Side-chain changes in a minibinder against RaiA

The target was the ribosome-associated translation inhibitor RaiA from Fibrobacterota: MNIQITARHVKASQALKDTLSDELEKLEKYSDKITSCHAILDAEHVDKTVEIVLAVRKKSISAKARAESLGKAADLAVDKIRTQLKRSTERRKNHKPRRSNGGEREQPVEEN

The starting design was a 68-residue minibinder: SYEEEELEDMANRILDKYEDKLTDEVVEQLVKIIVEAKLLDPDSERFKKLYKEYKKAFKEIENKLKNQ

Structure prediction before any mutation:
Amino acid sequence: MNIQITARHVKASQALKDTLSDELEKLEKYSDKITSCHAILDAEHVDKTVEIVLAVRKKSISAKARAESLGKAADLAVDKIRTQLKRSTERRKNHKPRRSNGGEREQPVEEN
Amino acid sequence: SYEEEELEDMANRILDKYEDKLTDEVVEQLVKIIVEAKLLDPDSERFKKLYKEYKKAFKEIENKLKNQ
């Protein structure tokens, strides 16, 4: 996966870039179809923002978050993109043959 | 900005309309344009000049997809 991290109006610390890059690499566990990942960090205002744009096979997924620090904004943006990626992957995997037995209902009644 | 949102809308329309014809290369081209636009100051003269070129690039990508 190609990861690019660009900071606007701030020099992001190497520690932050390394931590964010490691978290972004983990996104591959939810999809092997990610080709590139772009993170845009912006500290122009008191609210810091991080925006993540993924190039995924046949589509793109993006998320933007703001917080009082770049570290917190990055964490939130990663959480948002992870949720979107999981949802997109689950829609593809939810291709199950429907079992239709003429109006019969099966309801799990056990709770254990 | 409104211009950035318009570019994202154009990209999403292309992704949706031509889903069966998309390649990794095309998706990367669309994403690259969006990212470049997000890196520019929307009030700058540079953005205003490049905005027209970005829209032209999306139309060229769409034409390539139509001709597959």

The site lay across the target's strands and an adjoining loop. It offered nonpolar surface at Ile40, Val53 and Ala55, polar groups at Ser36, His38 and Ser60, an acid at Glu51, and a basic stretch from Arg57 to Lys59. The binder met it with helices 1 and 2. All structures and binding outcomes here came from computation, not measurement. Each mutant was compared with the baseline, the best design up to that point.

1. E8F made predicted affinity fall sharply. Binder Glu8, on helix 1, had sat near the similarly charged target Glu51. Removing that acid might be expected to ease repulsion, but with phenylalanine the binder had no reliable placement, leaving no contacts to explain the result.

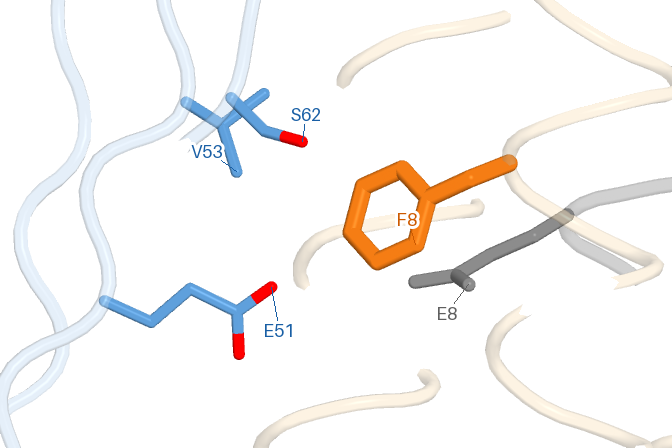
E8F is shown with target Glu51, Val53 and Ser62, with the old side chain gray, the new one orange and target residues blue. In every panel, a dashed line is a polar contact in that particular model; some don't hold up in repeat predictions, and the text doesn't count them.

2. With E36Q, predicted affinity held about level. Neither glutamate nor glutamine at this helix 2 position kept up contact with the target, so the charge probably mattered little. The starting design remained the baseline.

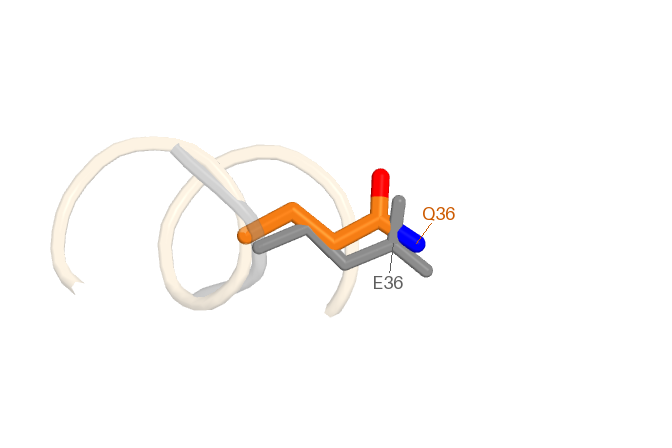
E36Q is shown, with no target residue near enough to draw.

3. K38Y brought a steep fall in predicted affinity. On helix 2, binder Lys38 had lain against target Ile40 and Val53, formed a salt bridge with Glu51 and hydrogen-bonded through its backbone to Arg8. Tyrosine lacks lysine's flexible stem and charged tip, which may be why the binding mode became uncertain.

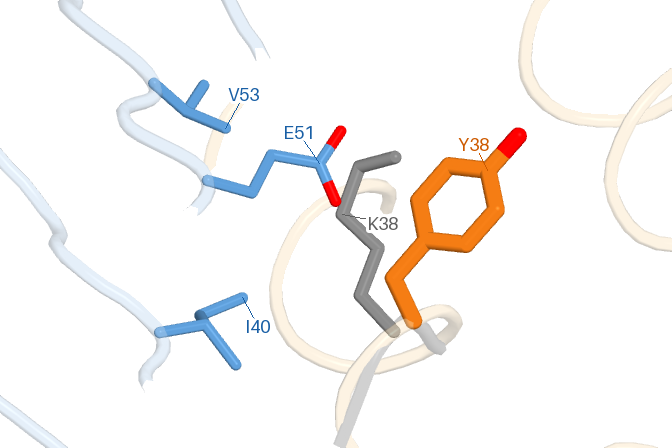
K38Y is overlaid on the earlier pose, beside target Ile40, Glu51 and Val53.

4. Predicted affinity fell with V31M. Binder Val31, on helix 2, had rested on target Ala55, whereas the mutant could not be placed with confidence. A flexible methionine may have fitted that surface less well.

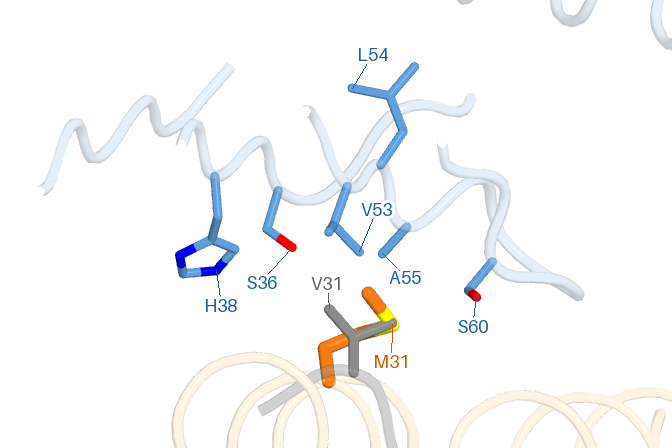
V31M appears among target residues including His38, Val53 and Ala55.

5. V27R and V31Y came together on helix 2, and predicted affinity rose. Binder Val27 had touched target Ala55 and Lys58, while Arg27 sat near the like-charged target Arg57. Binder Tyr31 reached beyond Ala55 to target Ser36, Val53 and Leu54, and hydrogen-bonded to the backbone of His38 and Val53. The binder shifted: its Leu22 and Asp24 lost contact, its Glu8 left target Glu51 to bond with Ser62, its Asn12 bonded to the target's Ser60 backbone, and its Leu15 met target Lys58. This mutant alone could not divide the credit, and both changes entered the baseline.

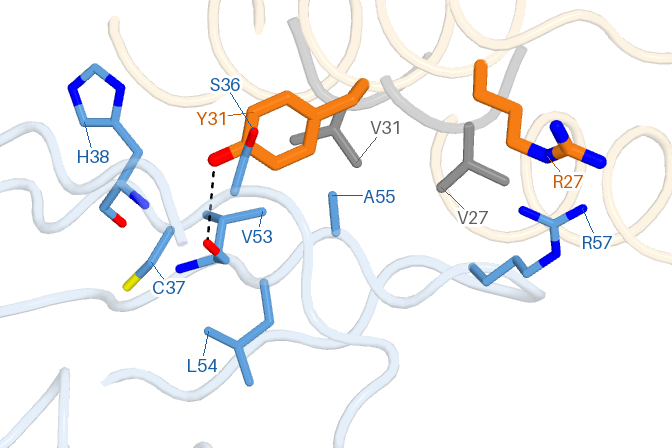
V27R and V31Y are shown with target residues including Ser36, His38, Val53, Ala55 and Arg57.

6. After N12Q, predicted affinity fell a long way. Binder Asn12, on helix 1, had hydrogen-bonded to the backbone of target Ser60. Glutamine carries the same amide one carbon farther out, yet gave no dependable complex, suggesting that this bond needed the shorter reach.

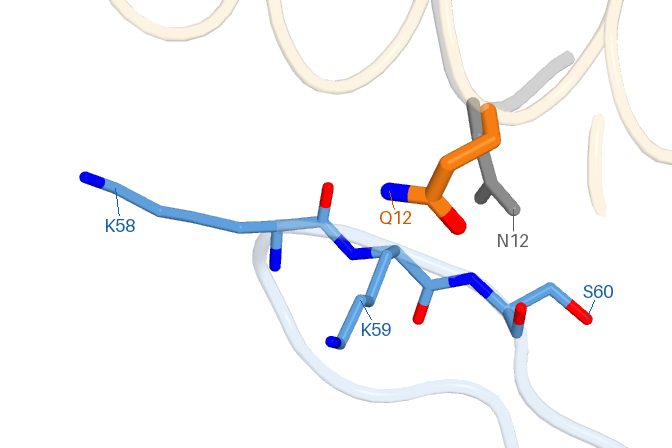
N12Q is overlaid on the earlier pose, near target Lys58, Lys59 and Ser60.

7. L15M left predicted affinity essentially unchanged. On helix 1, methionine lay against target Lys58 and Lys59 as leucine had, although binder Tyr31 lost its bond to the target's Val53 backbone. Either nonpolar side chain apparently suited the lysine stems in this setting, and Leu15 stayed.

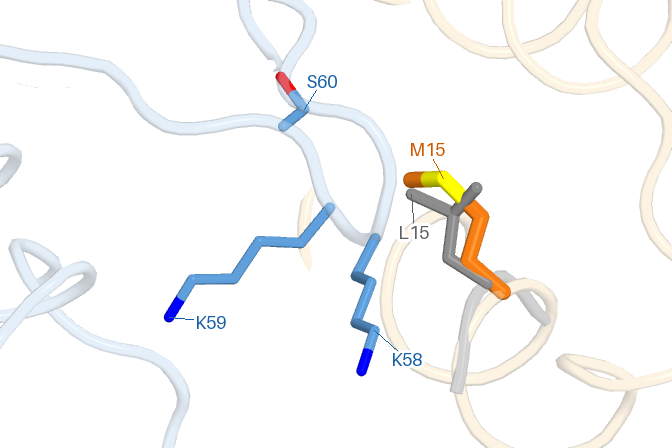
L15M is shown with target Lys58, Lys59 and Ser60, the old binder overlaid on the new pose.

8. Combining E28L with L40F caused a large fall in predicted affinity. Binder Glu28, on helix 2, had only grazed target Ser36, and binder Leu40, in a loop, had just brushed target Arg8. The mutant had no well-defined position. Such faint contacts did not explain the loss, and neither change could be singled out.

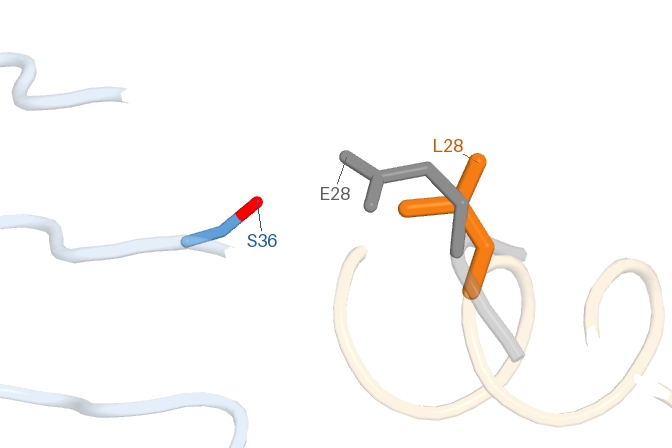
E28L is shown beside target Ser36.

9. L39Q lowered predicted affinity. Binder Leu39, on helix 2, had contacted target Thr6 and Ile40. Glutamine kept Ile40 and the backbone hydrogen bond to target Arg8 but lost Thr6. The poorer nonpolar contact seemingly outweighed a new bond from binder Glu8 to target Ser60.

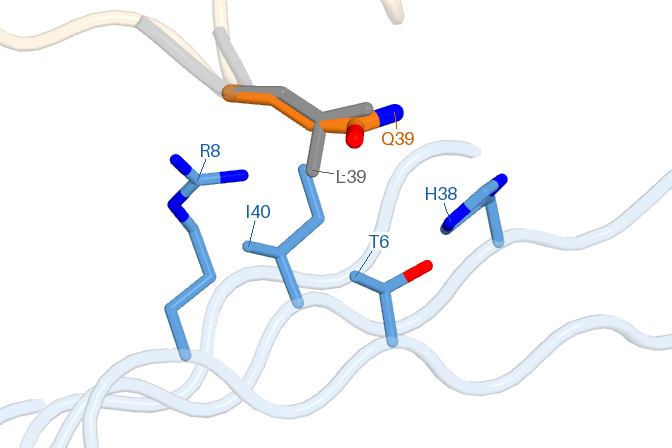
L39Q is shown with target Thr6, Arg8, His38 and Ile40, the old binder overlaid on the new pose.

10. Predicted affinity fell steeply when R27W was paired with L39Y. Binder Arg27 had been near target Arg57, and binder Leu39 against target Thr6 and Ile40. No trustworthy arrangement emerged. Either aromatic ring might have been too bulky, but their effects were not separated.

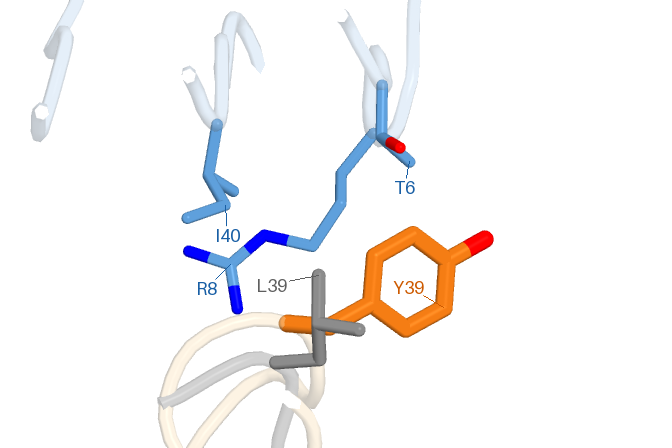
L39Y appears with target Thr6, Arg8 and Ile40.

11. Y31V restored the original valine, and predicted affinity rose. Tyrosine's broad contacts and hydrogen bonds gave way to contact with target Ala55 alone. Binder Leu15 lost target Lys58, and binder Glu8 again neared target Glu51. However, binder Asp16 gained a backbone-to-backbone hydrogen bond with target Lys58, and binder Glu19 a salt bridge with target Arg57, so a better hold on the loop may have more than compensated. This new baseline differed from the start only by V27R, showing that change to be favorable without the tyrosine.

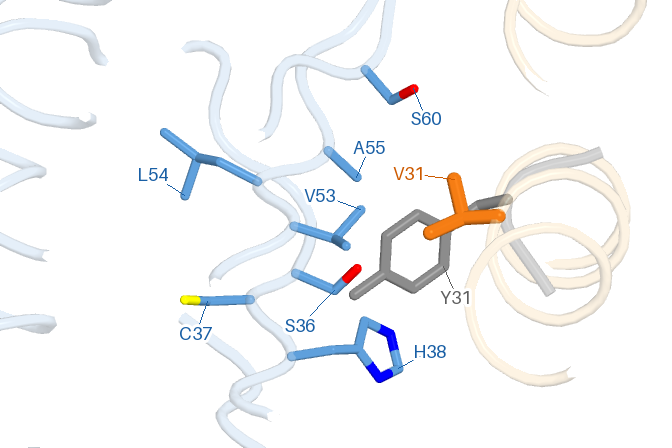
Y31V is shown among target residues including Ser36, His38, Val53 and Ala55.

12. E19D raised predicted affinity. On helix 1, binder Glu19 had formed salt bridges with target Arg57 and Lys58. Aspartate kept the Arg57 bridge and still touched Lys58, now hydrogen-bonding to its backbone. Binder Leu15 regained target Lys58, while binder Leu39 lost target Thr6. The shorter acid probably let the helix sit more snugly against the loop, and it was carried forward.

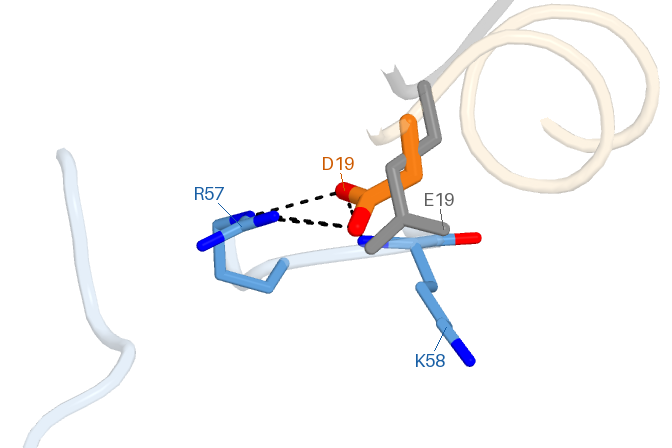
E19D is shown with target Arg57 and Lys58.

13. When L15M was made on this baseline, predicted affinity fell. Leucine had touched target Lys58 and Lys59, whereas methionine touched Lys59 and Ser60. Binder Asp19 lost its bond to the Lys58 backbone, though binder Arg27 gained one to the backbone of target Arg57. A previously neutral change had become costly, perhaps because it disturbed the fit around Asp19.

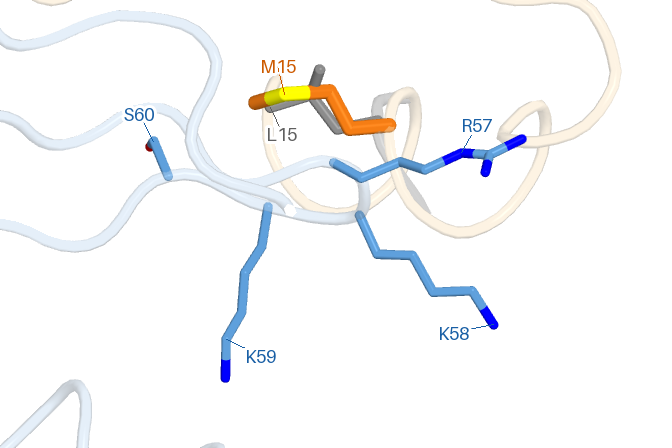
L15M appears beside target Arg57, Lys58, Lys59 and Ser60.

14. E8K sent predicted affinity far down. Binder Glu8 had made only glancing contact with target Ser62, and with lysine the binder's placement was unresolved. That light contact offered no clear reason for so large an effect.

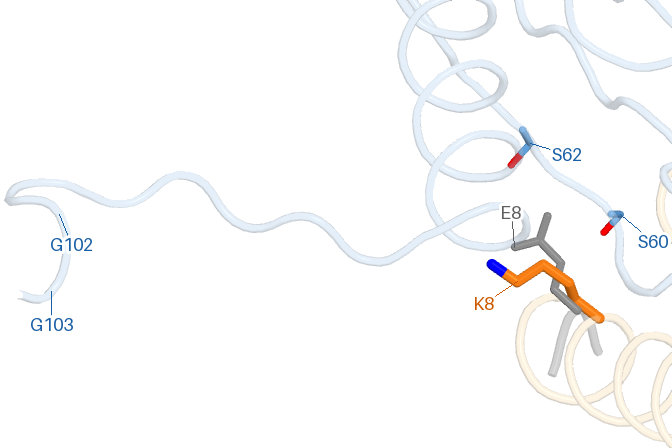
E8K is shown with target Ser60, Ser62, Gly102 and Gly103.

15. E8F together with L15M produced a fall in predicted affinity. Binder Phe8 spread over target Ser60, Ile61 and Ser62, but binder Met15 kept only target Lys59. Binder Asp19 again lost its bond to the target backbone, while binder Arg27 gained one and binder Leu39 recovered target Thr6. The added contacts evidently did not suffice, though either change could have contributed to the loss.

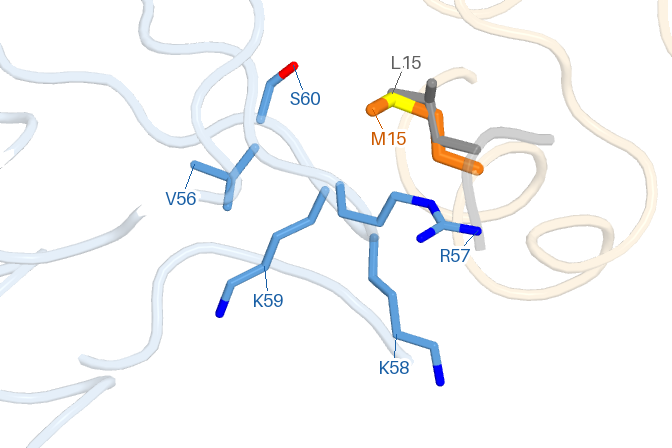
L15M is shown along target Val56 to Ser60.

16. Predicted affinity fell with the pair E8F and R13K. Binder Phe8 lay against target Ile61 and Ser62, where glutamate had hardly reached Ser62. Position 13, on helix 1, had no lasting target contact with either residue. Phenylalanine was thus the likelier cause, although its contacts did not show why.

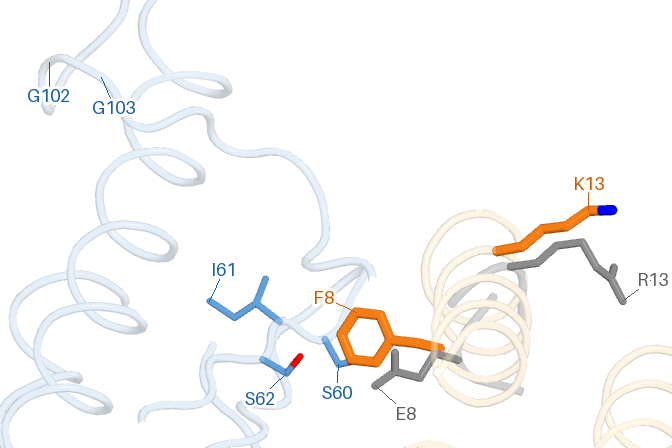
E8F and R13K appear with target residues including Ser60, Ile61 and Ser62.

17. With K38H, predicted affinity fell heavily. Binder Lys38 had spanned target Ile40 and Val53 and paired with Glu51, but the mutant found no convincing position. Histidine is shorter and mostly uncharged, so, like tyrosine, it probably could not replace the salt bridge.

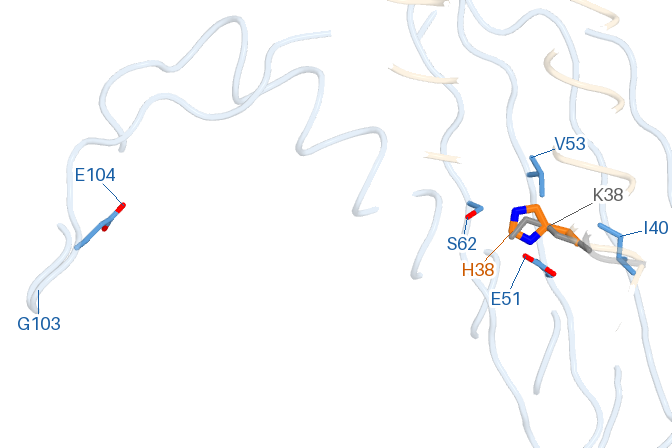
K38H is shown with target residues including Ile40, Glu51 and Val53.

18. E8F plus R27T led to a sharp fall in predicted affinity. Binder Glu8 had skimmed target Ser62, and binder Arg27 had leaned on target Thr35 and Arg57 despite the like charge. The mutant's binding mode was uncertain. Threonine may have been too short for those contacts, but E8F had also been harmful alone, so the blame could not be assigned.

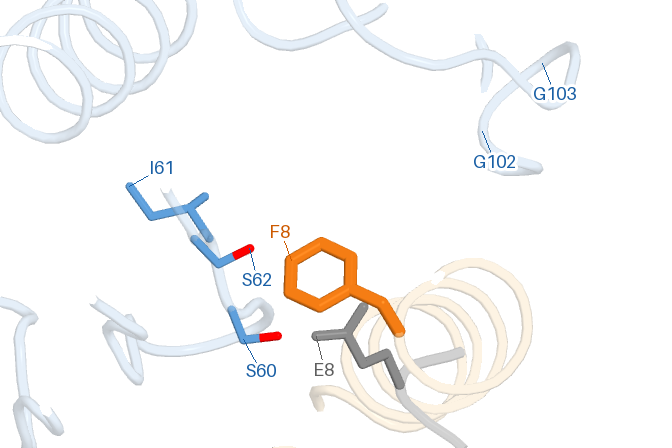
E8F appears near target residues including Ser60, Ile61 and Ser62.

The best design was mutant 12, which carried V27R and E19D and had far higher predicted affinity than the start: SYEEEELEDMANRILDKYDDKLTDEVREQLVKIIVEAKLLDPDSERFKKLYKEYKKAFKEIENKLKNQ

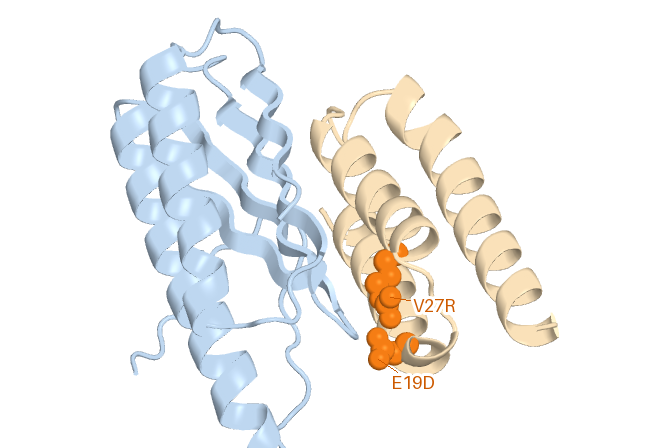
The final complex is shown with the target pale blue, the binder pale orange and side chains that differ from the start as orange spheres.

In this confidently modelled complex, the binder held both the basic loop and the strands. On helix 1, the predictions favored a short acid at position 19 for target Arg57 and Lys58, leucine at 15 against Lys58 and Lys59, and a short amide at 12 for Ser60, supported by the backbone bond from binder Asp16.

On helix 2, they favored a long arginine at 27 against target Thr35 and Arg57, compact valine at 31 over Ala55, lysine at 38 for Glu51 and its nonpolar neighbors, and leucine at 39 by Arg8 and Ile40. Binder Glu28 bonded to target Ser36 and His38, and binder Val35 covered target His38 and Val53, though neither was varied alone. The predictions disfavored rings at 38, glutamine at 12 or 39, phenylalanine or lysine at 8, and methionine at 31 or, alongside Asp19, at 15. Suitable side-chain length and charge appeared to matter more than added contact surface.